Researcher: A phenylalanine at the very end of the chain marks the site on our target, a helix-turn-helix domain-containing protein from Nocardioides.

The target sequence is: MPADSFDPDVKEAARARLRARAEETRRKASPELTARQVAGLLGCPVSRVIDWAGSEALYAFASEEGLRFPEWQFPDGQRVPYLDLVLPSFGAATRHPYTVEGFLADVPHEELDDLTAVQWLIRGGHPEPVVQLAMSVARGF

The starting 64-residue minibinder is: MTEREERLARTAEKLLASGLRKTGWTREEFAQLAKEFGLPVFDAGPVEQVIIFSEVMDRLDAER

A model of the two together, with the target as the first chain:
Amino acid sequence: MPADSFDPDVKEAARARLRARAEETRRKASPELTARQVAGLLGCPVSRVIDWAGSEALYAFASEEGLRFPEWQFPDGQRVPYLDLVLPSFGAATRHPYTVEGFLADVPHEELDDLTAVQWLIRGGHPEPVVQLAMSVARGF
Amino acid sequence: MTEREERLARTAEKLLASGLRKTGWTREEFAQLAKEFGLPVFDAGPVEQVIIFSEVMDRLDAER
Repeated sequence: MPADSFDPDVKEAARARLRARAEETRRKASPELTARQVAGLLGCPVSRVIDWAGSEALYAFASEEGLRFPEWQFPDGQRVPYLDLVLPSFGAATRHPYTVEGFLADVPHEELDDLTAVQWLIRGGHPEPVVQLAMSVARGF
Repeated sequence: MTEREERLARTAEKLLASGLRKTGWTREEFAQLAKEFGLPVFDAGPVEQVIIFSEVMDRLDAER
């Protein structure tokens, strides 16, 4: 612990360093693709990627430089099936890309035999249990 | 607390732990970042902390 942590200038510098590191680690924690990168990955026209974003068959969020597509949707270069059924069930929670990613891709669920939703769906699991879990998120969050 | 509320809280705790693991943030670092955006975590339950975490991530994205 720095002996000068009470100094206002040192505290501000420490906050600035935390903020800068957080910005960098945020990008690495949840990688994202542009529409062109998704099109290249899937071997399809960019217009198809845009159509899928518009129909919620892919999850996208806006940035100053256009739509961004989190990478969790493309395990092994393939789209996760049934997102057009699952994503609407989140309701307003889709405003929070990191809640959506966490819920679908990062944490296992007992209702899905201890798989993440992405693992469950890619392996041919039925979408209805995932839809029900997403609806519970919408009610709680 | 109902059984449903308990399951939601457990899910929220897993979500937060996973988010902190992915970012490499300690809980103290998360709390400090949230505080700088006016989102104090000290009395927040698990679900609210996940919402705050997501908001911190969104605010950091707005800086790019």

Modeller: Every structure and outcome here is computed, with no assay behind it.

Researcher: Binder Val47, in helix 3, rests against that terminal target residue, Phe141. Val47Met would impair predicted recognition. True?

Modeller: Not true; predicted recognition stays about steady. Methionine only grazes target Gly140 and Phe141, and binder Leu8 and Val50 lose their packing there. The starting design remains the current lead.

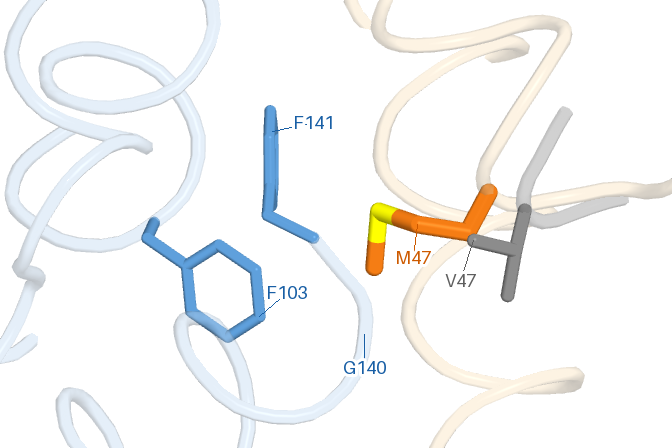
Val47Met, with the old side chain gray, the new one orange, and target Phe103, Gly140 and Phe141 blue. Each close-up shows one of several predicted models, with close polar atoms joined by dashes; the text follows the consensus of the predictions, so the two can differ.

Researcher: Binder Leu8 in helix 1 touches target Gly140 and Phe141, and Val50 in helix 3 also meets Phe141. Characterise Leu8Tyr with Val50Ile.

Modeller: Impaired binding is predicted. Tyrosine lies against target Ser136, isoleucine finds no stable contact, and binder Val47 loses Phe141. The larger pair may fit the target's tail poorly.

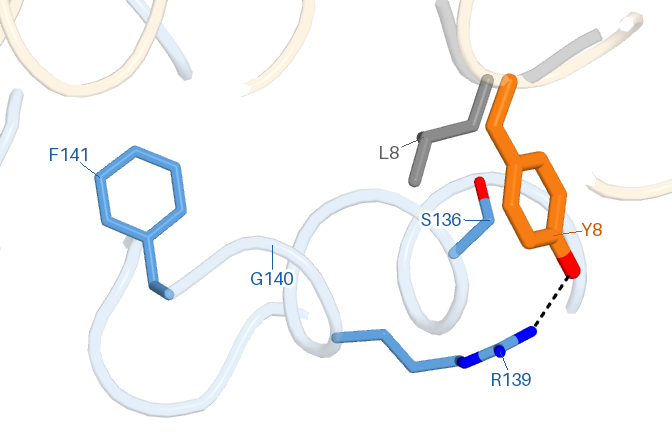
Leu8Tyr beside target Ser136, Arg139, Gly140 and Phe141.

Researcher: Binder Leu33, in helix 2, sits against target Leu18 and Ala22. Does Leu33Lys strengthen the modelled hold?

Modeller: No, predicted binding gets much weaker, with no reliable placement. Lysine probably brings an unwelcome charge into a nonpolar contact.

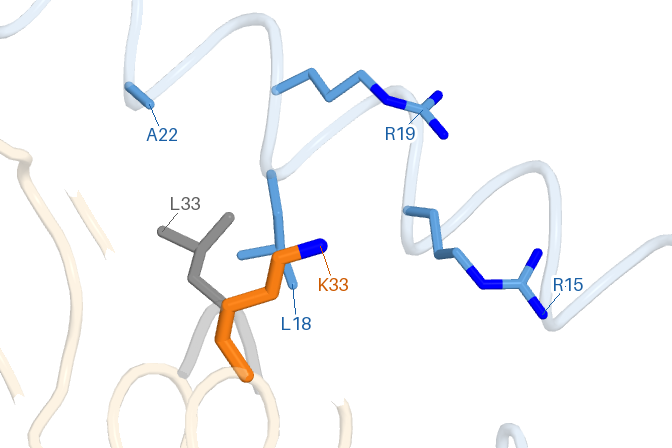
Leu33Lys beside target Arg15, Leu18, Arg19 and Ala22.

Researcher: Is Val50Ile alone, at the valine touching target Phe141, predicted to strengthen or weaken binding?

Modeller: Predicted to weaken it. Isoleucine merely brushes target Thr99, and binder Leu8 loses target Gly140. Even one extra carbon seems to disturb this corner.

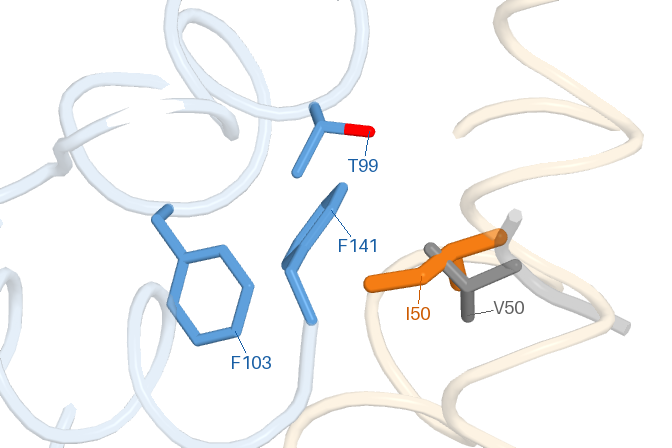
Val50Ile beside target Thr99, Phe103 and Phe141.

Researcher: Binder Phe37, in helix 2, leans on target Arg19, as Val50 does on Phe141. Does Phe37Trp with Val50Asp do anything to binding?

Modeller: Yes, it greatly weakens predicted binding, leaving no dependable pose. Tryptophan's bulk or aspartate's charge beside an aromatic ring could be responsible.

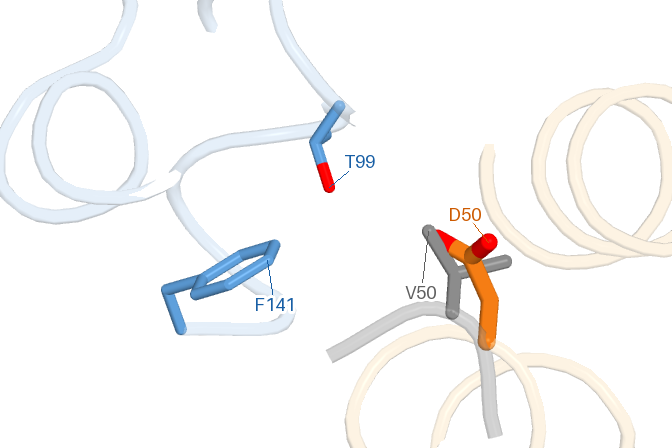
Val50Asp beside target Thr99 and Phe141.

Researcher: Binder Lys22, in helix 1, forms salt bridges with target Glu101 and Asp106 and hydrogen-bonds to Ala29's backbone. Binder Met57, in helix 3, contacts target Arg26 and Tyr98. Lys22Arg with Met57Phe would impair predicted recognition. True?

Modeller: True, predicted recognition is severely impaired, and no convincing complex emerges. Both replacements are bulkier, so either might crowd its site.

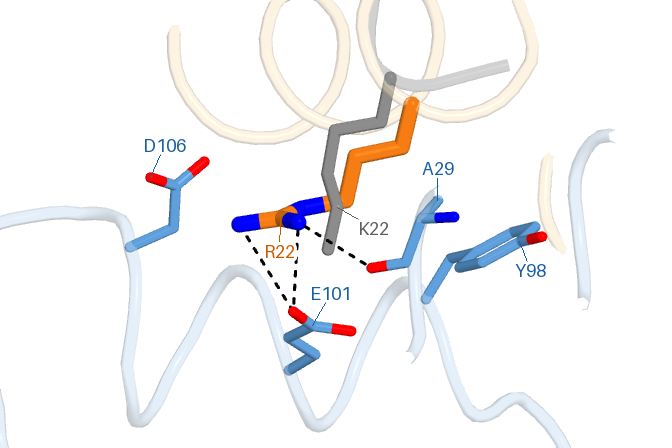
Lys22Arg beside target Ala29, Tyr98, Glu101 and Asp106.

Researcher: Binder Leu15, in helix 1, nestles against target Gly102, Phe103 and Val107. Characterise Leu15Glu.

Modeller: Greatly impaired binding is predicted, with no trustworthy pose. Burying a carboxylate means stripping away its water, a cost this nonpolar patch probably cannot repay.

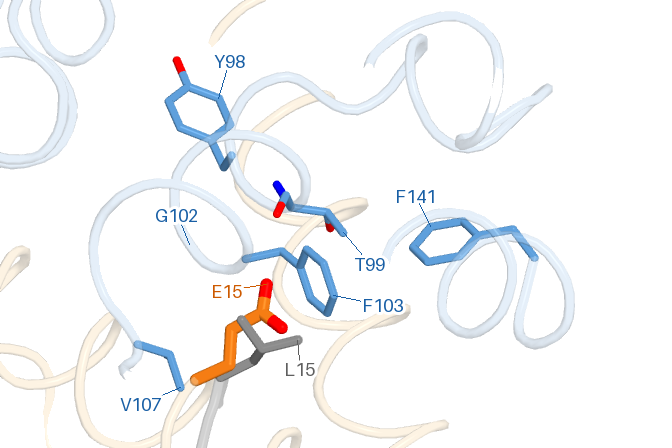
Leu15Glu beside target Tyr98, Thr99, Gly102, Phe103, Val107 and Phe141.

Researcher: Binder Trp25, in the loop after helix 1, touches target Ala22 and hydrogen-bonds to Thr25. Does Trp25Phe strengthen the modelled hold?

Modeller: Yes, it strengthens predicted binding, and this mutant becomes the current lead. Phenylalanine gives up the hydrogen bond but covers target Leu18 and Ala22, and the pose shifts. Binder Arg4 and Leu8 gain target Ser136, and binder Arg7 gains Glu110, while some contacts go, including Lys22's bond to target Ala29. The smaller ring may let the binder settle better.

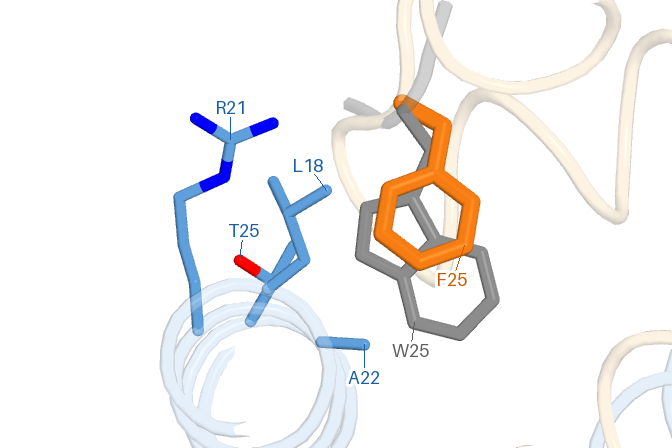
Trp25Phe beside target Leu18, Arg21, Ala22 and Thr25.

Researcher: Binder Leu60, in helix 3, now lies along target Arg15 and Arg19, with a backbone hydrogen bond to the latter. Is Leu60Arg predicted to strengthen or weaken binding?

Modeller: Predicted to weaken it sharply. The binder has no reliable placement, plausibly because the target's arginines repel the new one.

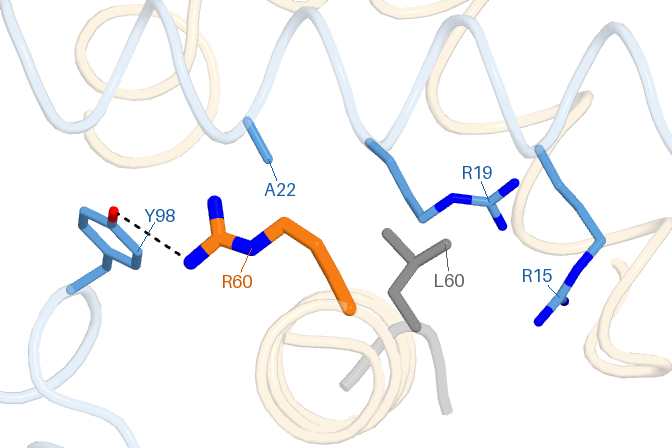
Leu60Arg beside target Arg15, Arg19, Ala22 and Tyr98.

Researcher: In binder helix 1, Leu15 covers target Gly102, Phe103 and Val107, and Arg21 grazes target Thr25. Does Leu15Arg with Arg21Met affect binding at all?

Modeller: Yes, predicted binding is far weaker, without a credible pose. Charge at position 15 is again a suspect, though methionine's share cannot be separated.

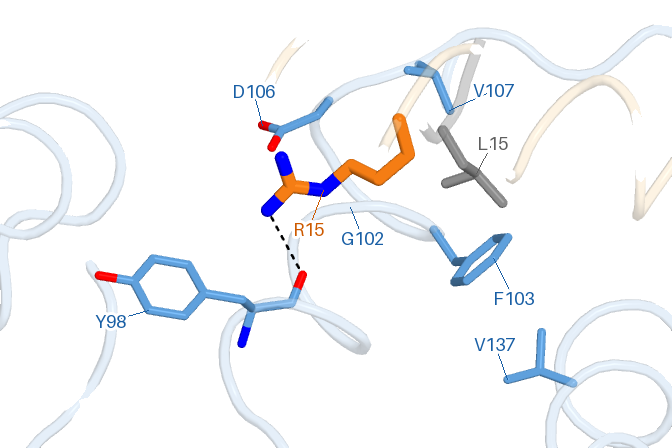
Leu15Arg beside target Tyr98, Gly102, Phe103, Asp106, Val107 and Val137.

Researcher: Binder Phe53, in helix 3, only skims target Tyr98. Phe53Val would impair predicted recognition. True?

Modeller: True, predicted recognition suffers badly. Valine makes no lasting target contact, and binder Leu8 and Met57 lose target Ser136 and His96, respectively. The ring's faint contact hardly explains so large a loss; it may help support the binder's own helices.

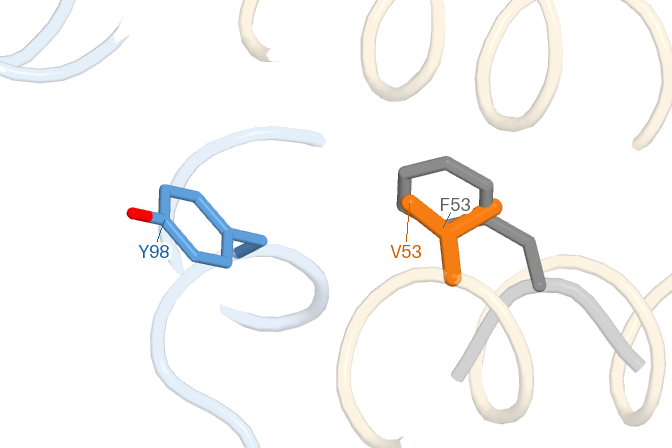
Phe53Val beside target Tyr98.

Researcher: Binder Phe37 now rests on target Arg15, and Ser54 in helix 3 hydrogen-bonds to target Thr99. Characterise Phe37Tyr with Ser54Gln.

Modeller: Improved binding is predicted, and both substitutions join the current lead. Tyrosine keeps the packing and adds a hydrogen bond to Arg15. Glutamine keeps the Thr99 bond and reaches target His96, which binder Met57 releases, while binder Val50 regains Phe141. Each seems to extend an existing contact, but neither can be credited alone.

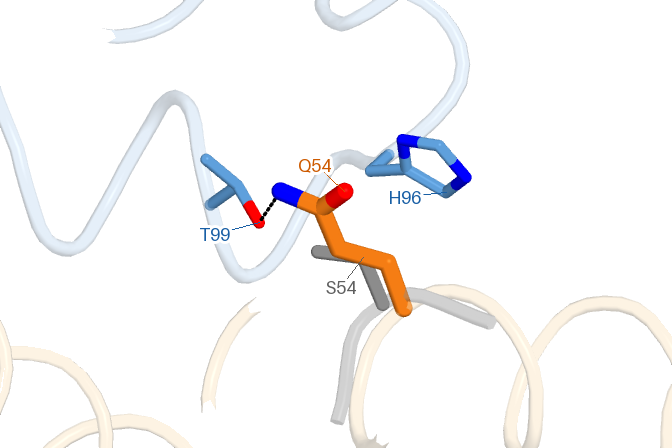
Ser54Gln beside target His96 and Thr99.

Researcher: Binder Ile51, in helix 3, scarcely reaches target Gly140. Does Ile51Val strengthen the modelled hold?

Modeller: No, predicted binding stays roughly where it was, so the current lead keeps isoleucine. Valine and binder Ala12 both pick up target Phe141, apparently to little benefit.

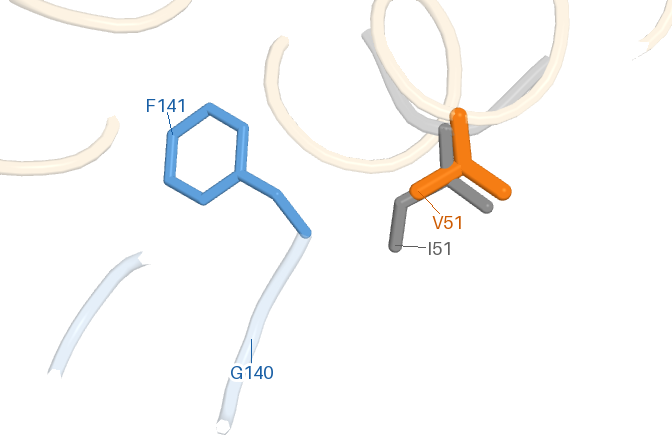
Ile51Val beside target Gly140 and Phe141.

Researcher: Binder Tyr37 lies against target Arg15 and hydrogen-bonds to it. Is Tyr37Glu predicted to strengthen or weaken binding?

Modeller: Predicted to weaken it greatly, with no dependable complex. Glutamate could in principle pair with arginine, but opposite charge seems a poor replacement for the ring's broad surface.

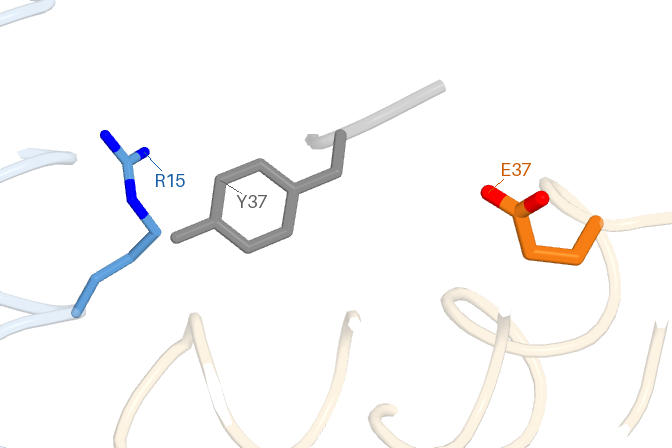
Tyr37Glu, laid onto the earlier design's pose, beside target Arg15.

Researcher: Binder Ser18, in helix 1, hydrogen-bonds to target Asp106. Binder Lys22 bridges target Glu101 and Asp106, touches Ala29 and Tyr98, and bonds to Ser30 and, backbone to backbone, Arg26. Does Ser18Arg with Lys22Leu do anything to binding?

Modeller: Yes, it weakens predicted binding drastically, and the pose is uncertain. Leucine cannot form those salt bridges, and arginine may overfill serine's space; either could matter.

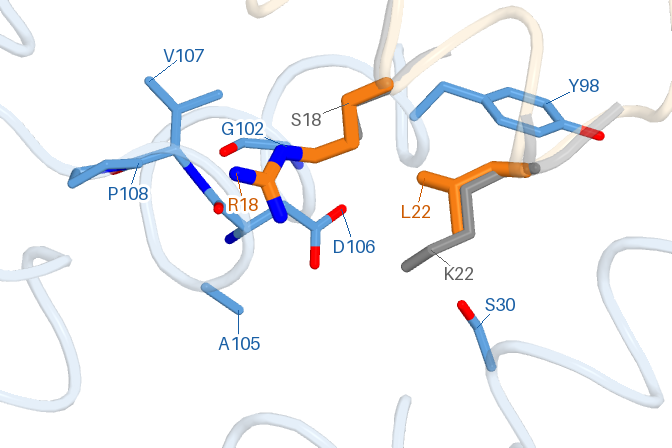
Lys22Leu and Ser18Arg, laid onto the earlier design's pose, beside target Ser30, Tyr98, Gly102, Ala105, Asp106, Val107 and Pro108.

Researcher: Binder Gly24, in the loop, makes a backbone hydrogen bond to target Arg21. Gly24Ser would impair predicted recognition. True?

Modeller: True, predicted recognition is heavily impaired. That bond survives and binder Glu63 gains a salt bridge to target Arg19, but Lys22 loses its bonds to target Arg26 and Ser30, and Tyr37 its bond to target Arg15. The turn may need backbone angles that only glycine adopts easily.

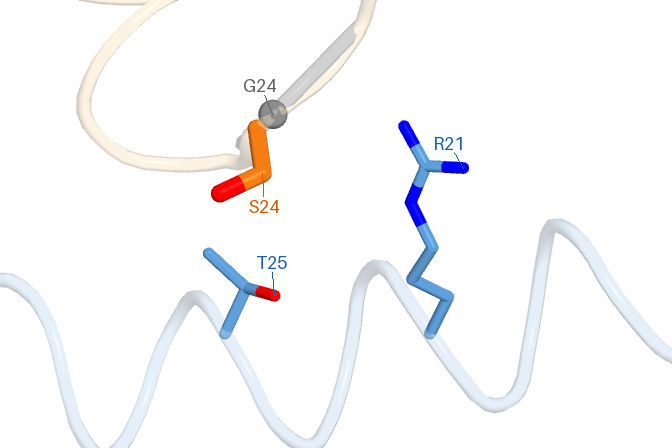
Gly24Ser beside target Arg21 and Thr25.

Researcher: Binder Leu15 contacts target Gly102, Phe103 and Val107, while Asp61 in helix 3 sits near the like-charged target Glu23. Characterise Leu15Lys with Asp61Ile.

Modeller: Severely impaired binding is predicted. In a shifted pose, lysine pairs with target Asp106 but loses Phe103, and isoleucine meets target Ala22 and Glu23. Binder Lys14 and Ser18 lose target Val107 and Asp106, respectively. Charge at position 15 probably hurts despite the salt bridge, though Asp61Ile may contribute.

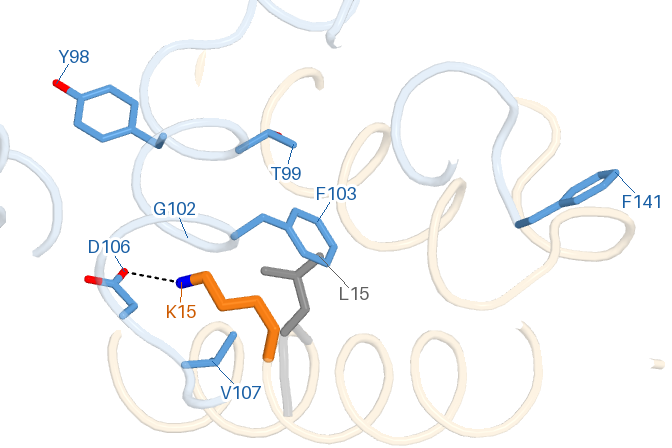
Leu15Lys beside target Tyr98, Thr99, Gly102, Phe103, Asp106, Val107 and Phe141.

Researcher: Binder Arg7, in helix 1, touches target Glu110 and forms a salt bridge with Glu111; binder Ser18 bonds to target Asp106. Does Arg7Gln with Ser18Arg strengthen the modelled hold?

Modeller: No, predicted binding gets much weaker, with no convincing placement. Both mutants carrying Ser18Arg fare badly, suggesting crowding, but neither isolates it, and this one also removes a salt bridge.

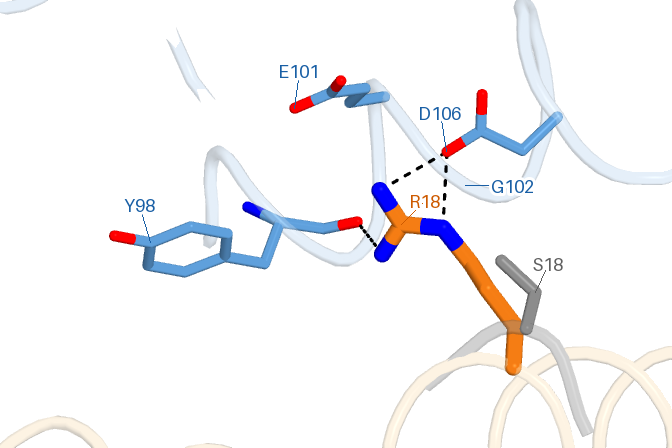
Ser18Arg beside target Tyr98, Glu101, Gly102 and Asp106.

Researcher: Which design comes out best overall?

Modeller: The one carrying Trp25Phe, Phe37Tyr and Ser54Gln. Its predicted binding is far better than the starting design's, and its interface is modelled with confidence.

Its sequence is: MTEREERLARTAEKLLASGLRKTGFTREEFAQLAKEYGLPVFDAGPVEQVIIFQEVMDRLDAER

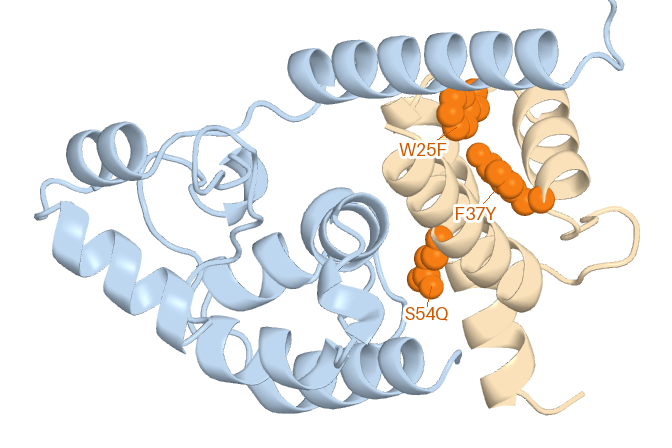
The whole final complex, target pale blue and binder pale orange, with the side chains changed by Trp25Phe, Phe37Tyr and Ser54Gln as orange spheres.

Researcher: What does this target want from a binder?

Modeller: The predictions favor nonpolar side chains on two patches: binder Leu15 on target Gly102, Phe103 and Val107, and binder Phe25, Leu33 and Leu60 along the target helix from Arg15 to Ala22. They also favor glycine at binder position 24, phenylalanine at 53, compact valine at 50, and Tyr37 together with Gln54, facing target Arg15 and the His96 and Thr99 pair. Binder Arg7, Ser18 and Lys22 complement the target's acidic residues and look worth keeping, though that evidence comes from paired substitutions. Positions 47 and 51 tolerate the conservative changes tried. The predictions argue against charge at 15, positive charge at 33 or 60, and trading the ring at 37 for an acid.